# Substitutions in a minibinder against a NUDIX family hydrolase

The target is a NUDIX family hydrolase. Its site combines a loop bearing a tryptophan, a cluster of glutamates, and strands carrying lysines and aromatic residues.

Target sequence: MREEVSAGGVVLFGNAVLLLRKFNGDWVLPKGKVEVGENKEDAALREVLEETGVKADILKYLGEIHYTFKENWDENRAVHKTVFWYLMQARSMDTIPQKEEGFIDAKFVHLDRVVDLARYDDEKEIIKVALDEIKKRLKKN

Starting minibinder, 82 residues: SLEEDKEEALERILKKIMGKFGKFVGDKEVKTPVSVDDLRRMLKSYGASDELIEYAVEKMKRDPKFKQLIRRIKRVADKQQR

Here is the predicted structure of the unmutated complex.
Amino acid sequence: MREEVSAGGVVLFGNAVLLLRKFNGDWVLPKGKVEVGENKEDAALREVLEETGVKADILKYLGEIHYTFKENWDENRAVHKTVFWYLMQARSMDTIPQKEEGFIDAKFVHLDRVVDLARYDDEKEIIKVALDEIKKRLKKN
Amino acid sequence: SLEEDKEEALERILKKIMGKFGKFVGDKEVKTPVSVDDLRRMLKSYGASDELIEYAVEKMKRDPKFKQLIRRIKRVADKQQR
Repeated sequence: MREEVSAGGVVLFGNAVLLLRKFNGDWVLPKGKVEVGENKEDAALREVLEETGVKADILKYLGEIHYTFKENWDENRAVHKTVFWYLMQARSMDTIPQKEEGFIDAKFVHLDRVVDLARYDDEKEIIKVALDEIKKRLKKN
Repeated sequence: SLEEDKEEALERILKKIMGKFGKFVGDKEVKTPVSVDDLRRMLKSYGASDELIEYAVEKMKRDPKFKQLIRRIKRVADKQQR
């Protein structure tokens, strides 16, 4: 089974988290494949920028998720995917969804709604980890 | 000519692959890795002959714009997967 490594971000601006909308309408966190010679943090920042136009800074590593999916154009091939997730702070909330990257919308979604809006349970859990980290930082202020 | 016929056949298949994703032709470079095997699987799934597949493989080696197009297609398709 082929192995694939991606990295992505839970990107904050104020009380909101960045989500992307795929062509099928699903809302997802920005992520993409780690390139040869690229570390995971750089990949996460690059993919956020490429997919959404958002420049961000990494605050903390949040964890990783694992799943399998069927290869494009070959249903008999499975891929095991690992995604490394980082908490990020956006420098602005201006977004440009990249249709050439397969996305029809990019939106900062308020913390009260973002978990419900996100499509995948494992991404919902990573968002919850990020929300707990935000709460810890607010208590220290 | 035979090459012109292959070019038209290839274009038709690529348009089918990207039909629901809209046009993906542009000047922006992407670094998405693409292998010869990626291209073969893509074209074979849409019914391309072995001869057309070999034509496309050779084109990818000699034509950087075509290679970028294949990279763009793969990137969009990968982004629509989970």

Nothing here has been assayed; all structures and binding effects are computed predictions. A script picks each step's substitutions and applies them to the parent, the best design so far. Residues belong to the binder unless marked as the target's.

Step 1. Ser45Ala/Ile73Tyr/Arg82Val. Ser45 and Ile73 rest against target Trp73, while the terminal Arg82 contacts target Tyr67 and Tyr120 and pairs with target Asp122. Predicted affinity turns out about unchanged, and the starting design remains the parent. The binder adopts a different pose in which none of the new residues makes steady contact, so the tie says little about the original interactions.

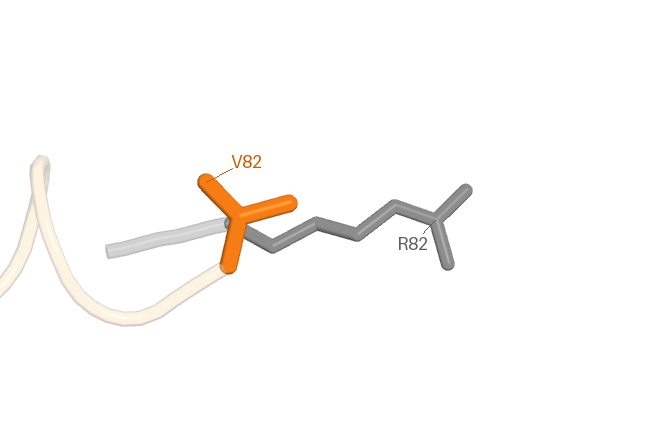
Arg82Val, with the old binder laid onto the new pose, the old side chain gray and the new orange; target residues, blue elsewhere, are too distant to draw. Dashes in these pictures mark polar contacts in a single prediction; the text counts only contacts that most of the models share.

Step 2. Met42Arg/Arg72Leu/Ala77Lys. Met42 and Ala77 lie against target Trp73, and Ala77's backbone hydrogen-bonds to target Asn72; Arg72 has no steady partner. This binder is a weaker predicted hit than the parent and is dropped. It cannot be placed reliably, but long, charged side chains may be poor neighbours for the largely nonpolar tryptophan ring.

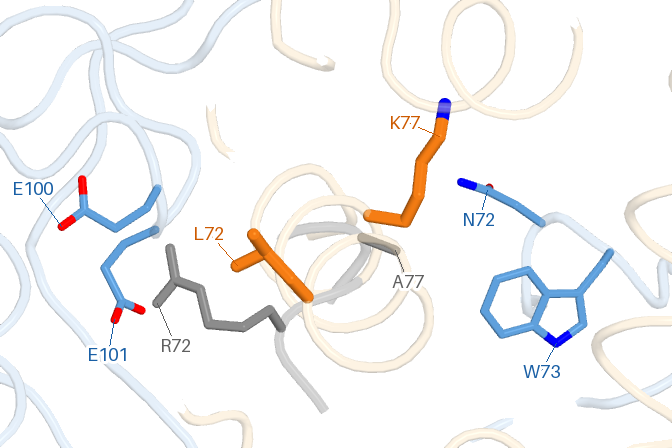
Ala77Lys and Arg72Leu with target Asn72, Trp73, Glu100 and Glu101.

Step 3. Lys28Leu/Met42Ile/Lys79Tyr. Lys28 hydrogen-bonds to target Gln98, Met42 touches target Trp73, and Lys79 forms salt bridges with target Glu47 and Glu51. For this variant, computed affinity declines, and the parent stays. No dependable pose emerges. Removing a positive charge from among the glutamates is a plausible cause, though the other substitutions may contribute.

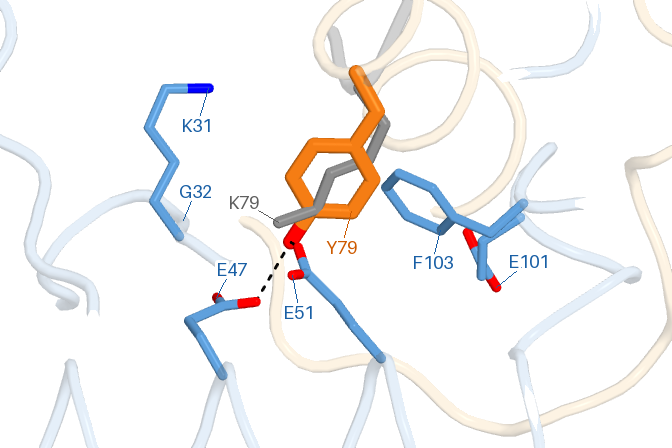
Lys79Tyr with target Glu47, Glu51, Glu101 and Phe103.

Step 4. Lys31Thr/Arg72Asn. Lys31, in a loop, leans on target Glu35; Arg72, in helix 4, has no lasting contact. The variant is predicted to associate about as readily as the parent, which is retained. Neither new residue engages the target steadily, suggesting that these positive charges are dispensable.

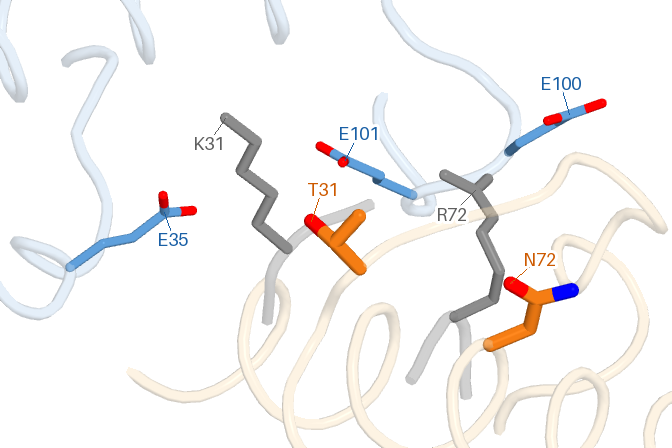
Arg72Asn and Lys31Thr with target Glu35, Glu100 and Glu101.

Step 5. Asp38Glu/Asp78Glu/Gln81Asp. Asp38 sits near the like charge of target Glu71, Asp78 engages target Lys33 and Asn72, and Gln81 contacts target Phe69, Lys70 and Asn72. The binder is now expected to bind far more readily and becomes the parent. Glu38 makes a backbone hydrogen bond with target Trp73, and Glu78 keeps the salt bridge to target Lys33. Asp81 stays against target Phe69 and bonds to both backbone and side chain of target Asn72. In helix 1, Ile17, Lys20 and Phe21 pick up target Trp73, Glu75 and Asn72, respectively. A fuller grip on this target loop probably explains the gain, which cannot be assigned to one substitution.

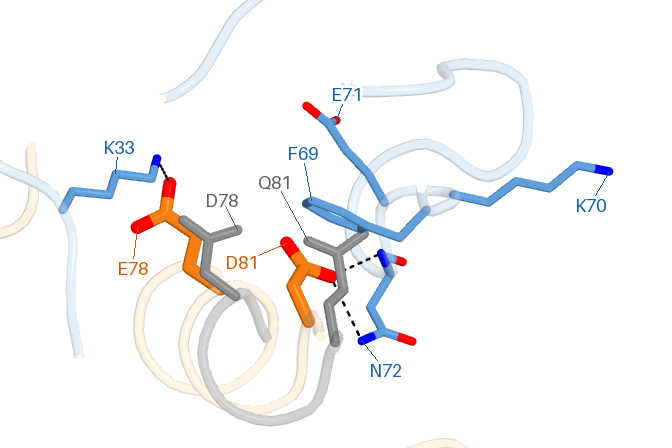
Gln81Asp and Asp78Glu with target Lys33, Phe69 and Asn72.

Step 6. Met42Gln/Asp81Ser. Met42 abuts target Trp73, and Asp81 holds target Phe69 and Asn72. The model gives severely impaired binding, so the parent stands. Without a trustworthy pose the cause is uncertain: serine may be too short to reproduce the aspartate's hydrogen bonds, and glutamine too polar to replace methionine.

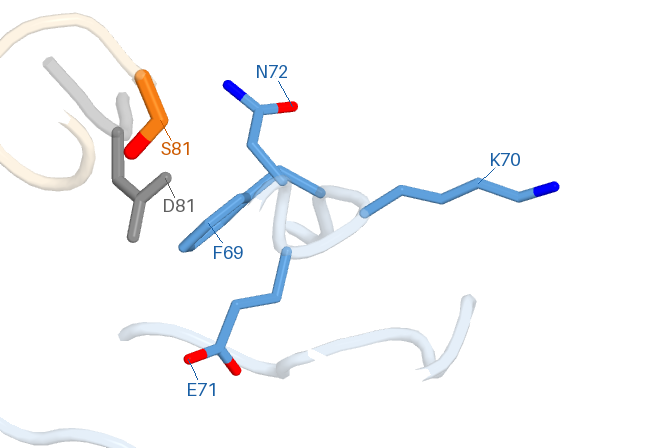
Asp81Ser with target Phe69, Lys70, Glu71 and Asn72.

Step 7. Phe21Tyr/Arg75Tyr. Phe21 rests on target Asn72, and Arg75 pairs with target Glu101. Predicted affinity turns out lower, and neither substitution is kept. Tyr21 lies against target Phe23 instead, Tyr75 hydrogen-bonds to target Glu101, and Ile17 and Val34 lose target Trp73. Both the looser packing and the exchange of a salt bridge for a neutral bond could be responsible.

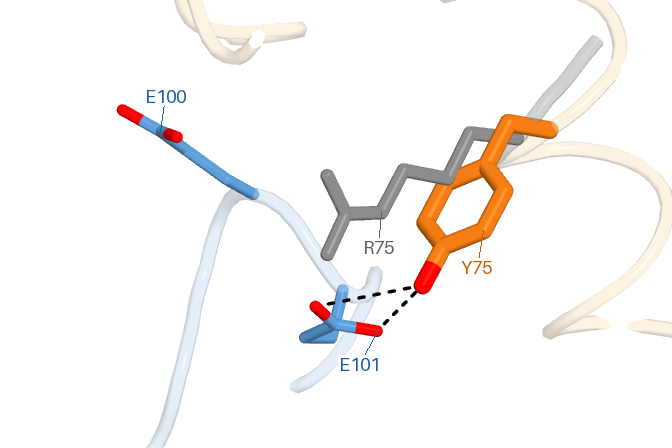
Arg75Tyr with target Glu100 and Glu101.

Step 8. Arg41His/Val76Asn. Arg41, in helix 2, pairs with target Asp74 but lies near positively charged target Arg77; Val76 touches target Glu101. This binder is a comparable predicted hit to the parent, which stays. His41 only grazes target Asp74, and Asn76 skims target Glu100 to Gly102. The arginine's attraction and repulsion may roughly cancel.

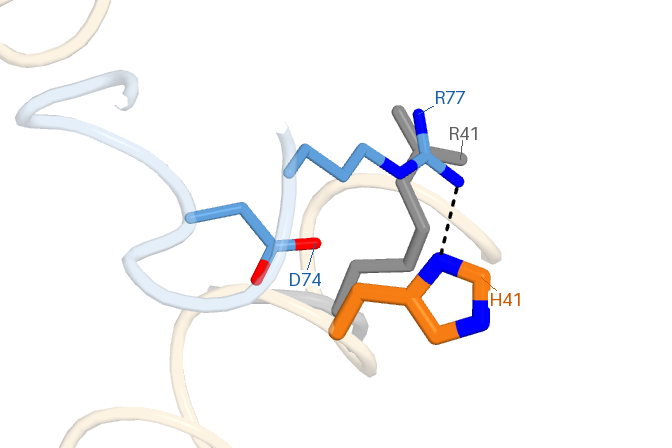
Arg41His with target Asp74 and Arg77.

Step 9. Val34Leu/Asp81Glu. Val34, in a loop, meets target Trp73, while Asp81 contacts target Phe69 and Asn72. Modelled affinity declines sharply, and the variant is discarded. Leu34, Ile17 and Glu38 all lose their hold on target Trp73. Glu81 keeps its neighbours but loses the bond to target Asn72's backbone and approaches the like charge of target Glu4. Each substitution adds just one carbon, so at least one position seems sensitive to length.

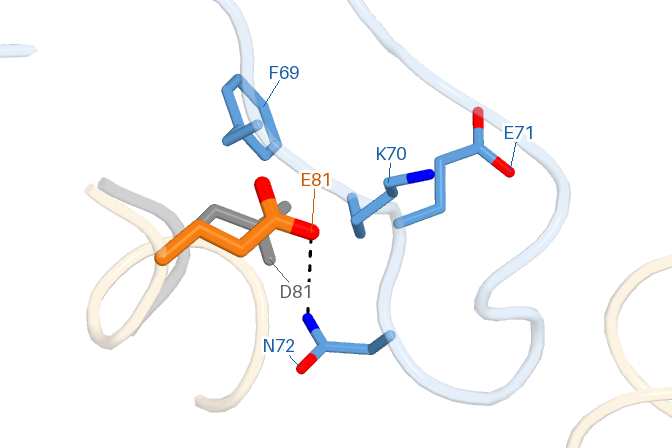
Asp81Glu with target Phe69, Lys70, Glu71 and Asn72.

Step 10. Lys15Glu/Ile17Leu. Both sit in helix 1, where Lys15 has no steady partner and Ile17 touches target Trp73. The binder is now predicted to bind more readily, and both substitutions carry forward. Leu17 still meets the tryptophan, Glu15 stays free of the target, and Gln80 gains a hydrogen bond to target Glu101's backbone. Leucine may fit the ring or the helix better, but the contacts do not settle the cause.

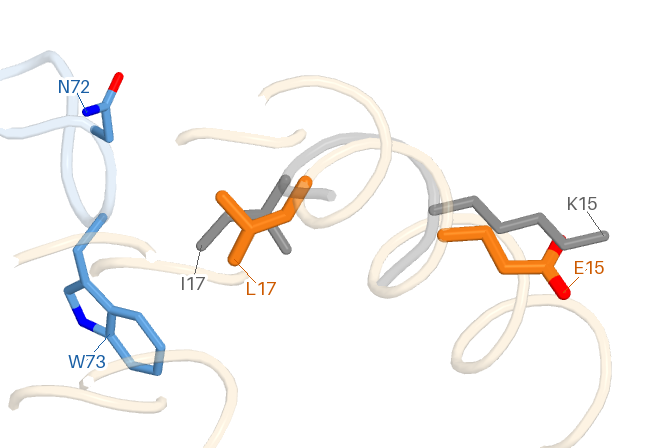
Ile17Leu and Lys15Glu with target Asn72 and Trp73.

Step 11. Gly22Ala/Lys23Ser. In the loop after helix 1, Gly22 brushes target Phe23 and Lys23 makes no lasting contact. The model indicates impaired binding, and the parent is kept. Neither new residue holds the target, Val76 shifts from target Glu101 to target Phe23, and Gln80 loses target Glu101 and Gly102. Glycine's flexibility may help the binder seat itself, an indirect effect.

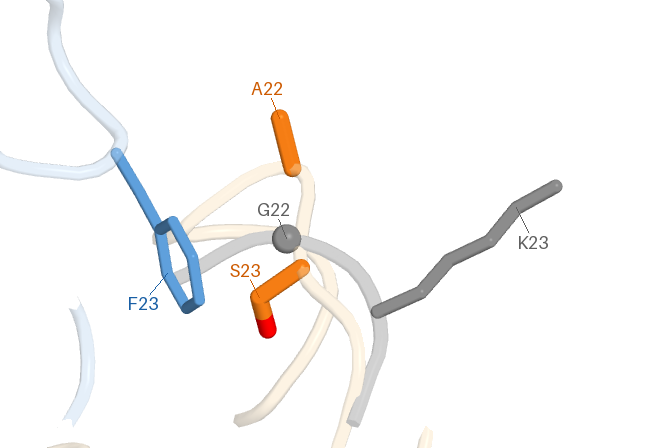
Gly22Ala and Lys23Ser with target Phe23.

Step 12. Phe21Gln/Glu38Arg. Phe21 lies on target Asn72, and Glu38 has its backbone hydrogen bond with target Trp73. Computed affinity turns out much lower, so the parent stays. Gln21 has no steady partner, and Arg38 pairs with target Asp74 while nearing the like charge of target Arg77. Lys20 loses target Glu75, and Ala77 loses target Trp73. New salt bridges, including those from Lys28 to target Glu50 and Glu101, apparently cannot replace the original hold on the loop.

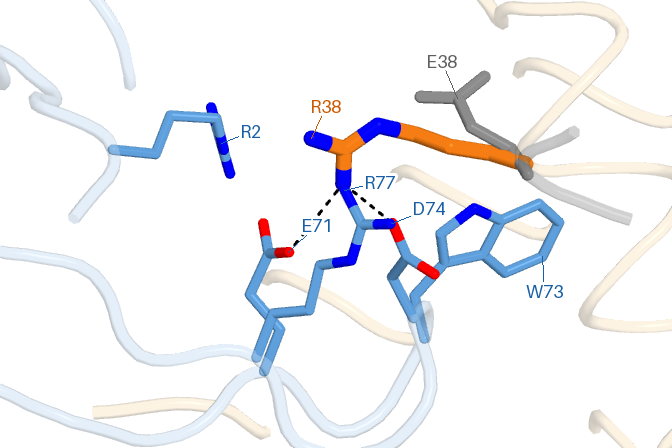
Glu38Arg with target Glu71, Trp73, Asp74 and Arg77.

Step 13. Leu39Ala/Arg75Val/Ala77Leu. Leu39 just reaches target Trp73, Arg75 pairs with target Glu101, and Ala77 contacts target Asn72 and Trp73. This binder is a far weaker predicted hit than the parent and is set aside. Val75 cannot form the salt bridge, and Leu77 keeps the tryptophan but loses the backbone bond to target Asn72. Leu17, Lys20 and Phe21 also lose their partners, suggesting that bulk at position 77 may wedge the target loop away.

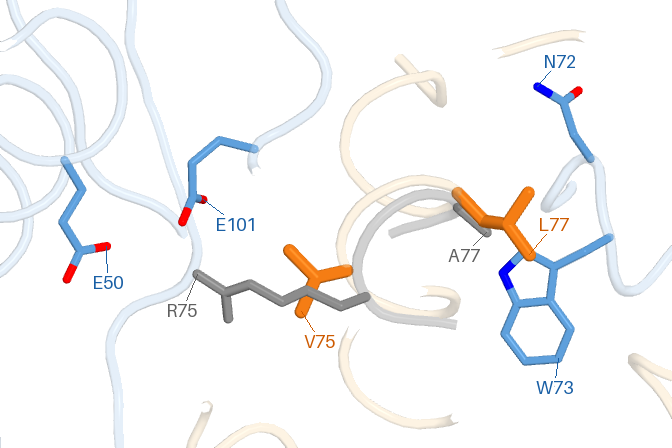
Ala77Leu and Arg75Val with target Glu50, Asn72, Trp73 and Glu101.

Step 14. Lys20Pro/Lys31Arg/Val76Ile. Lys20 pairs with target Glu75, Lys31 has no steady contact in this parent, and Val76 touches target Glu101. Predicted affinity declines steeply, and nothing carries forward. Pro20 loses the salt bridge, Arg31 forms one with target Glu35, and Ile76 moves to target Glu100. The backbone bonds of Glu38 and Ala77 to the target loop disappear. Proline, lacking an amide hydrogen, may distort helix 1.

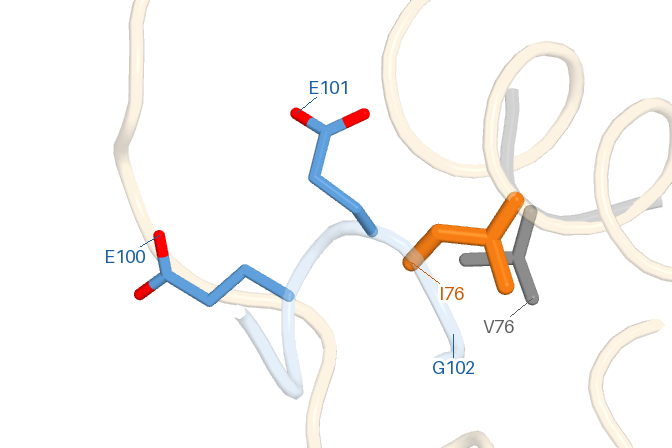
Val76Ile with target Glu100, Glu101 and Gly102.

Step 15. Val34Ala/Met42Lys. Both original residues press against target Trp73. The variant is expected to associate far less readily than the parent, which remains. Ala34 loses contact, while Lys42 still touches the tryptophan and bonds to its backbone. Glu38 and Ala77 again lose their backbone bonds. Shrinking one nonpolar neighbour and charging another probably spoils the fit around the ring.

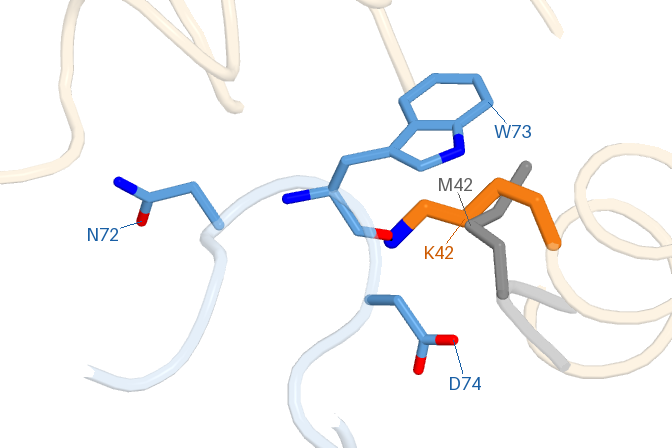
Met42Lys with target Asn72, Trp73 and Asp74.

Step 16. Lys79Glu/Arg82Glu. Lys79 pairs with target Glu47 and Glu51; Arg82 pairs with target Asp122 and lies against target Tyr67, Phe69 and Tyr120. The binder is now modelled as binding much less readily and is dropped. Its pose changes, and neither glutamate finds a steady partner. Repulsion is the likely reason, since both charge reversals would face acidic target residues in the parent's pose.

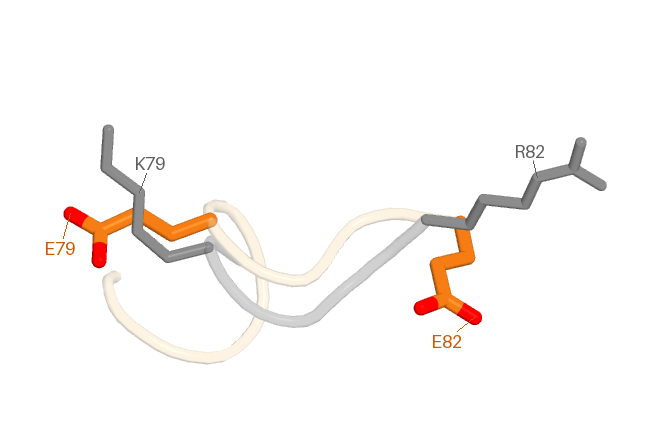
Arg82Glu and Lys79Glu, with the old binder laid onto the new pose and no target residue near enough to draw.

Step 17. Asp27Asn/Arg41Gly. Asp27, in a loop, has no steady contact; Arg41 pairs with target Asp74 near target Arg77. The model gives improved binding, and this variant becomes the parent. Asn27 stays unengaged, and Gly41 scarcely reaches target Asp74. Lys20 and Ala77 gain contacts with target Asn72, and Ile73 with target Trp73. Removing the side chain may let the loop settle closer. Charge relief alone seems insufficient, since the His41 variant shows no predicted gain, and Asn27 may contribute.

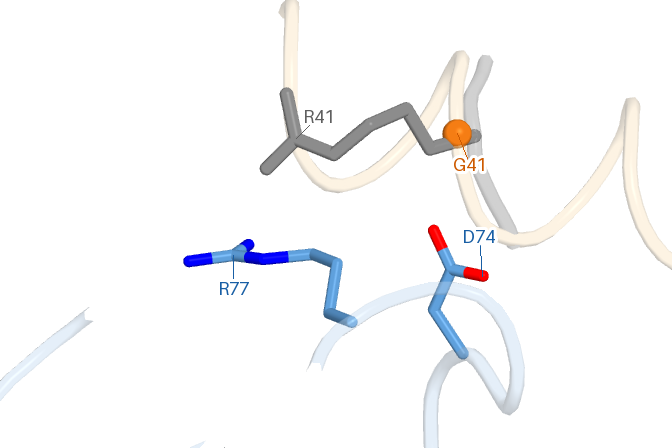
Arg41Gly with target Asp74 and Arg77.

Step 18. Ser45Tyr/Lys79Tyr. Ser45 skims target Trp73, Asp74 and Asn76, while Lys79 pairs with target Glu47, Glu51 and Glu101 and rests on target Phe103. Predicted affinity turns out far lower, and the parent stands. As in step 3, a variant containing Tyr79 has no reliable pose. This points to the lost charge, although neither step isolates it.

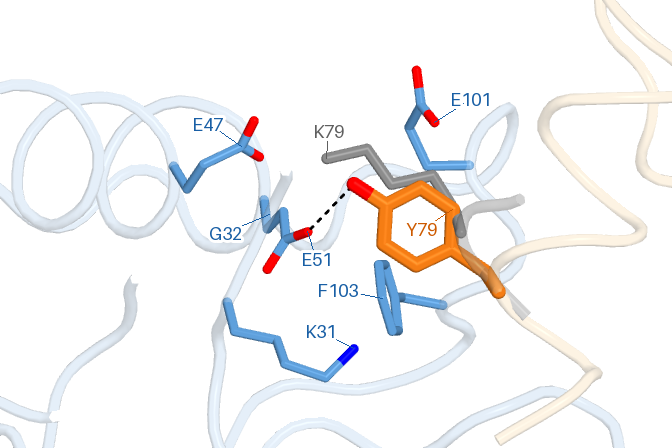
Lys79Tyr with target Glu47, Glu51, Glu101 and Phe103.

Step 19. Phe24Arg/Lys74Met/Gln80Ser. Phe24 grazes target Glu100, Lys74 lies against target Trp73, and Gln80 contacts target Lys22, Asn72, Glu101 and Gly102. This binder is a much weaker predicted hit than the parent and is not kept. Arg24 meets target Phe23 and Met74 retains the tryptophan, but Ser80 only brushes target Lys22 and Asn72. Val34, Glu38 and Ile73 lose target Trp73. Serine may be too short to anchor the end of helix 4, though the other substitutions could share responsibility.

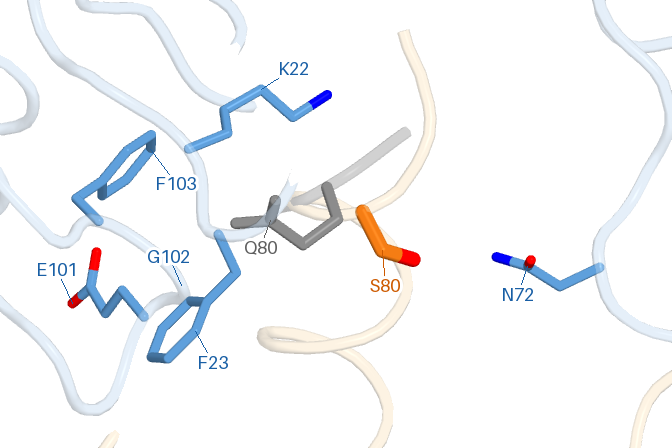
Gln80Ser with target Lys22, Asn72, Glu101 and Gly102.

The best design overall comes from step 17 and is predicted to bind far better than the start. It carries Lys15Glu/Ile17Leu/Asp27Asn/Asp38Glu/Arg41Gly/Asp78Glu/Gln81Asp.

Final sequence: SLEEDKEEALERILEKLMGKFGKFVGNKEVKTPVSVDELRGMLKSYGASDELIEYAVEKMKRDPKFKQLIRRIKRVAEKQDR

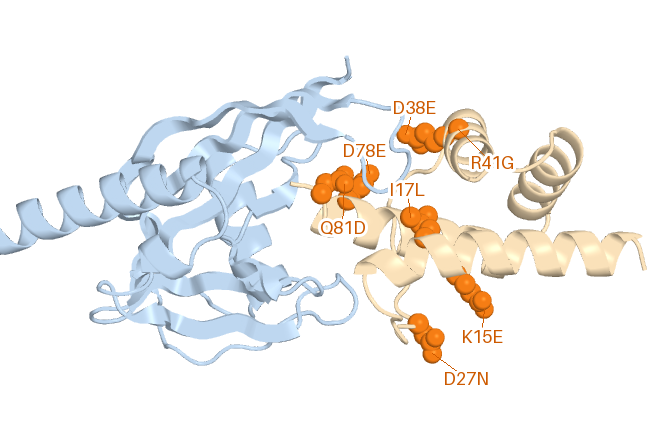
The whole final complex, with the target pale blue, the binder pale orange and side chains that differ from the start as orange spheres.

The predictions favor a binder that surrounds target Trp73 with nonpolar surface, supplied by Leu17, Val34, Met42, Ile73, a small Ala77 and the side chain of Lys74. They also favor a close hold along that target loop: glutamate at 38 bonding with the tryptophan, lysine at 20 for target Glu75, and phenylalanine at 21 and aspartate at 81 for target Asn72. Position 41 needs no side chain.

Helix 4 and the tail supply complementary charges. The favored residues are Arg75 and Lys79 facing the target's glutamate cluster, Glu78 facing target Lys33, and, in this pose, Arg82 reaching target Asp122 beside the tyrosines. Gln80 adds hydrogen bonds across the site.

Because substitutions always come in groups, these preferences are inferences. With that limit, the predictions favor avoiding polar or charged replacements for Met42, bulk at 77, loss of positive charge at 75 or 79, size changes at 34, 80 or 81, and proline in helix 1. Salt bridges gained at the edge appear to be a poor trade for the packing and backbone bonds around target Asn72 and Trp73.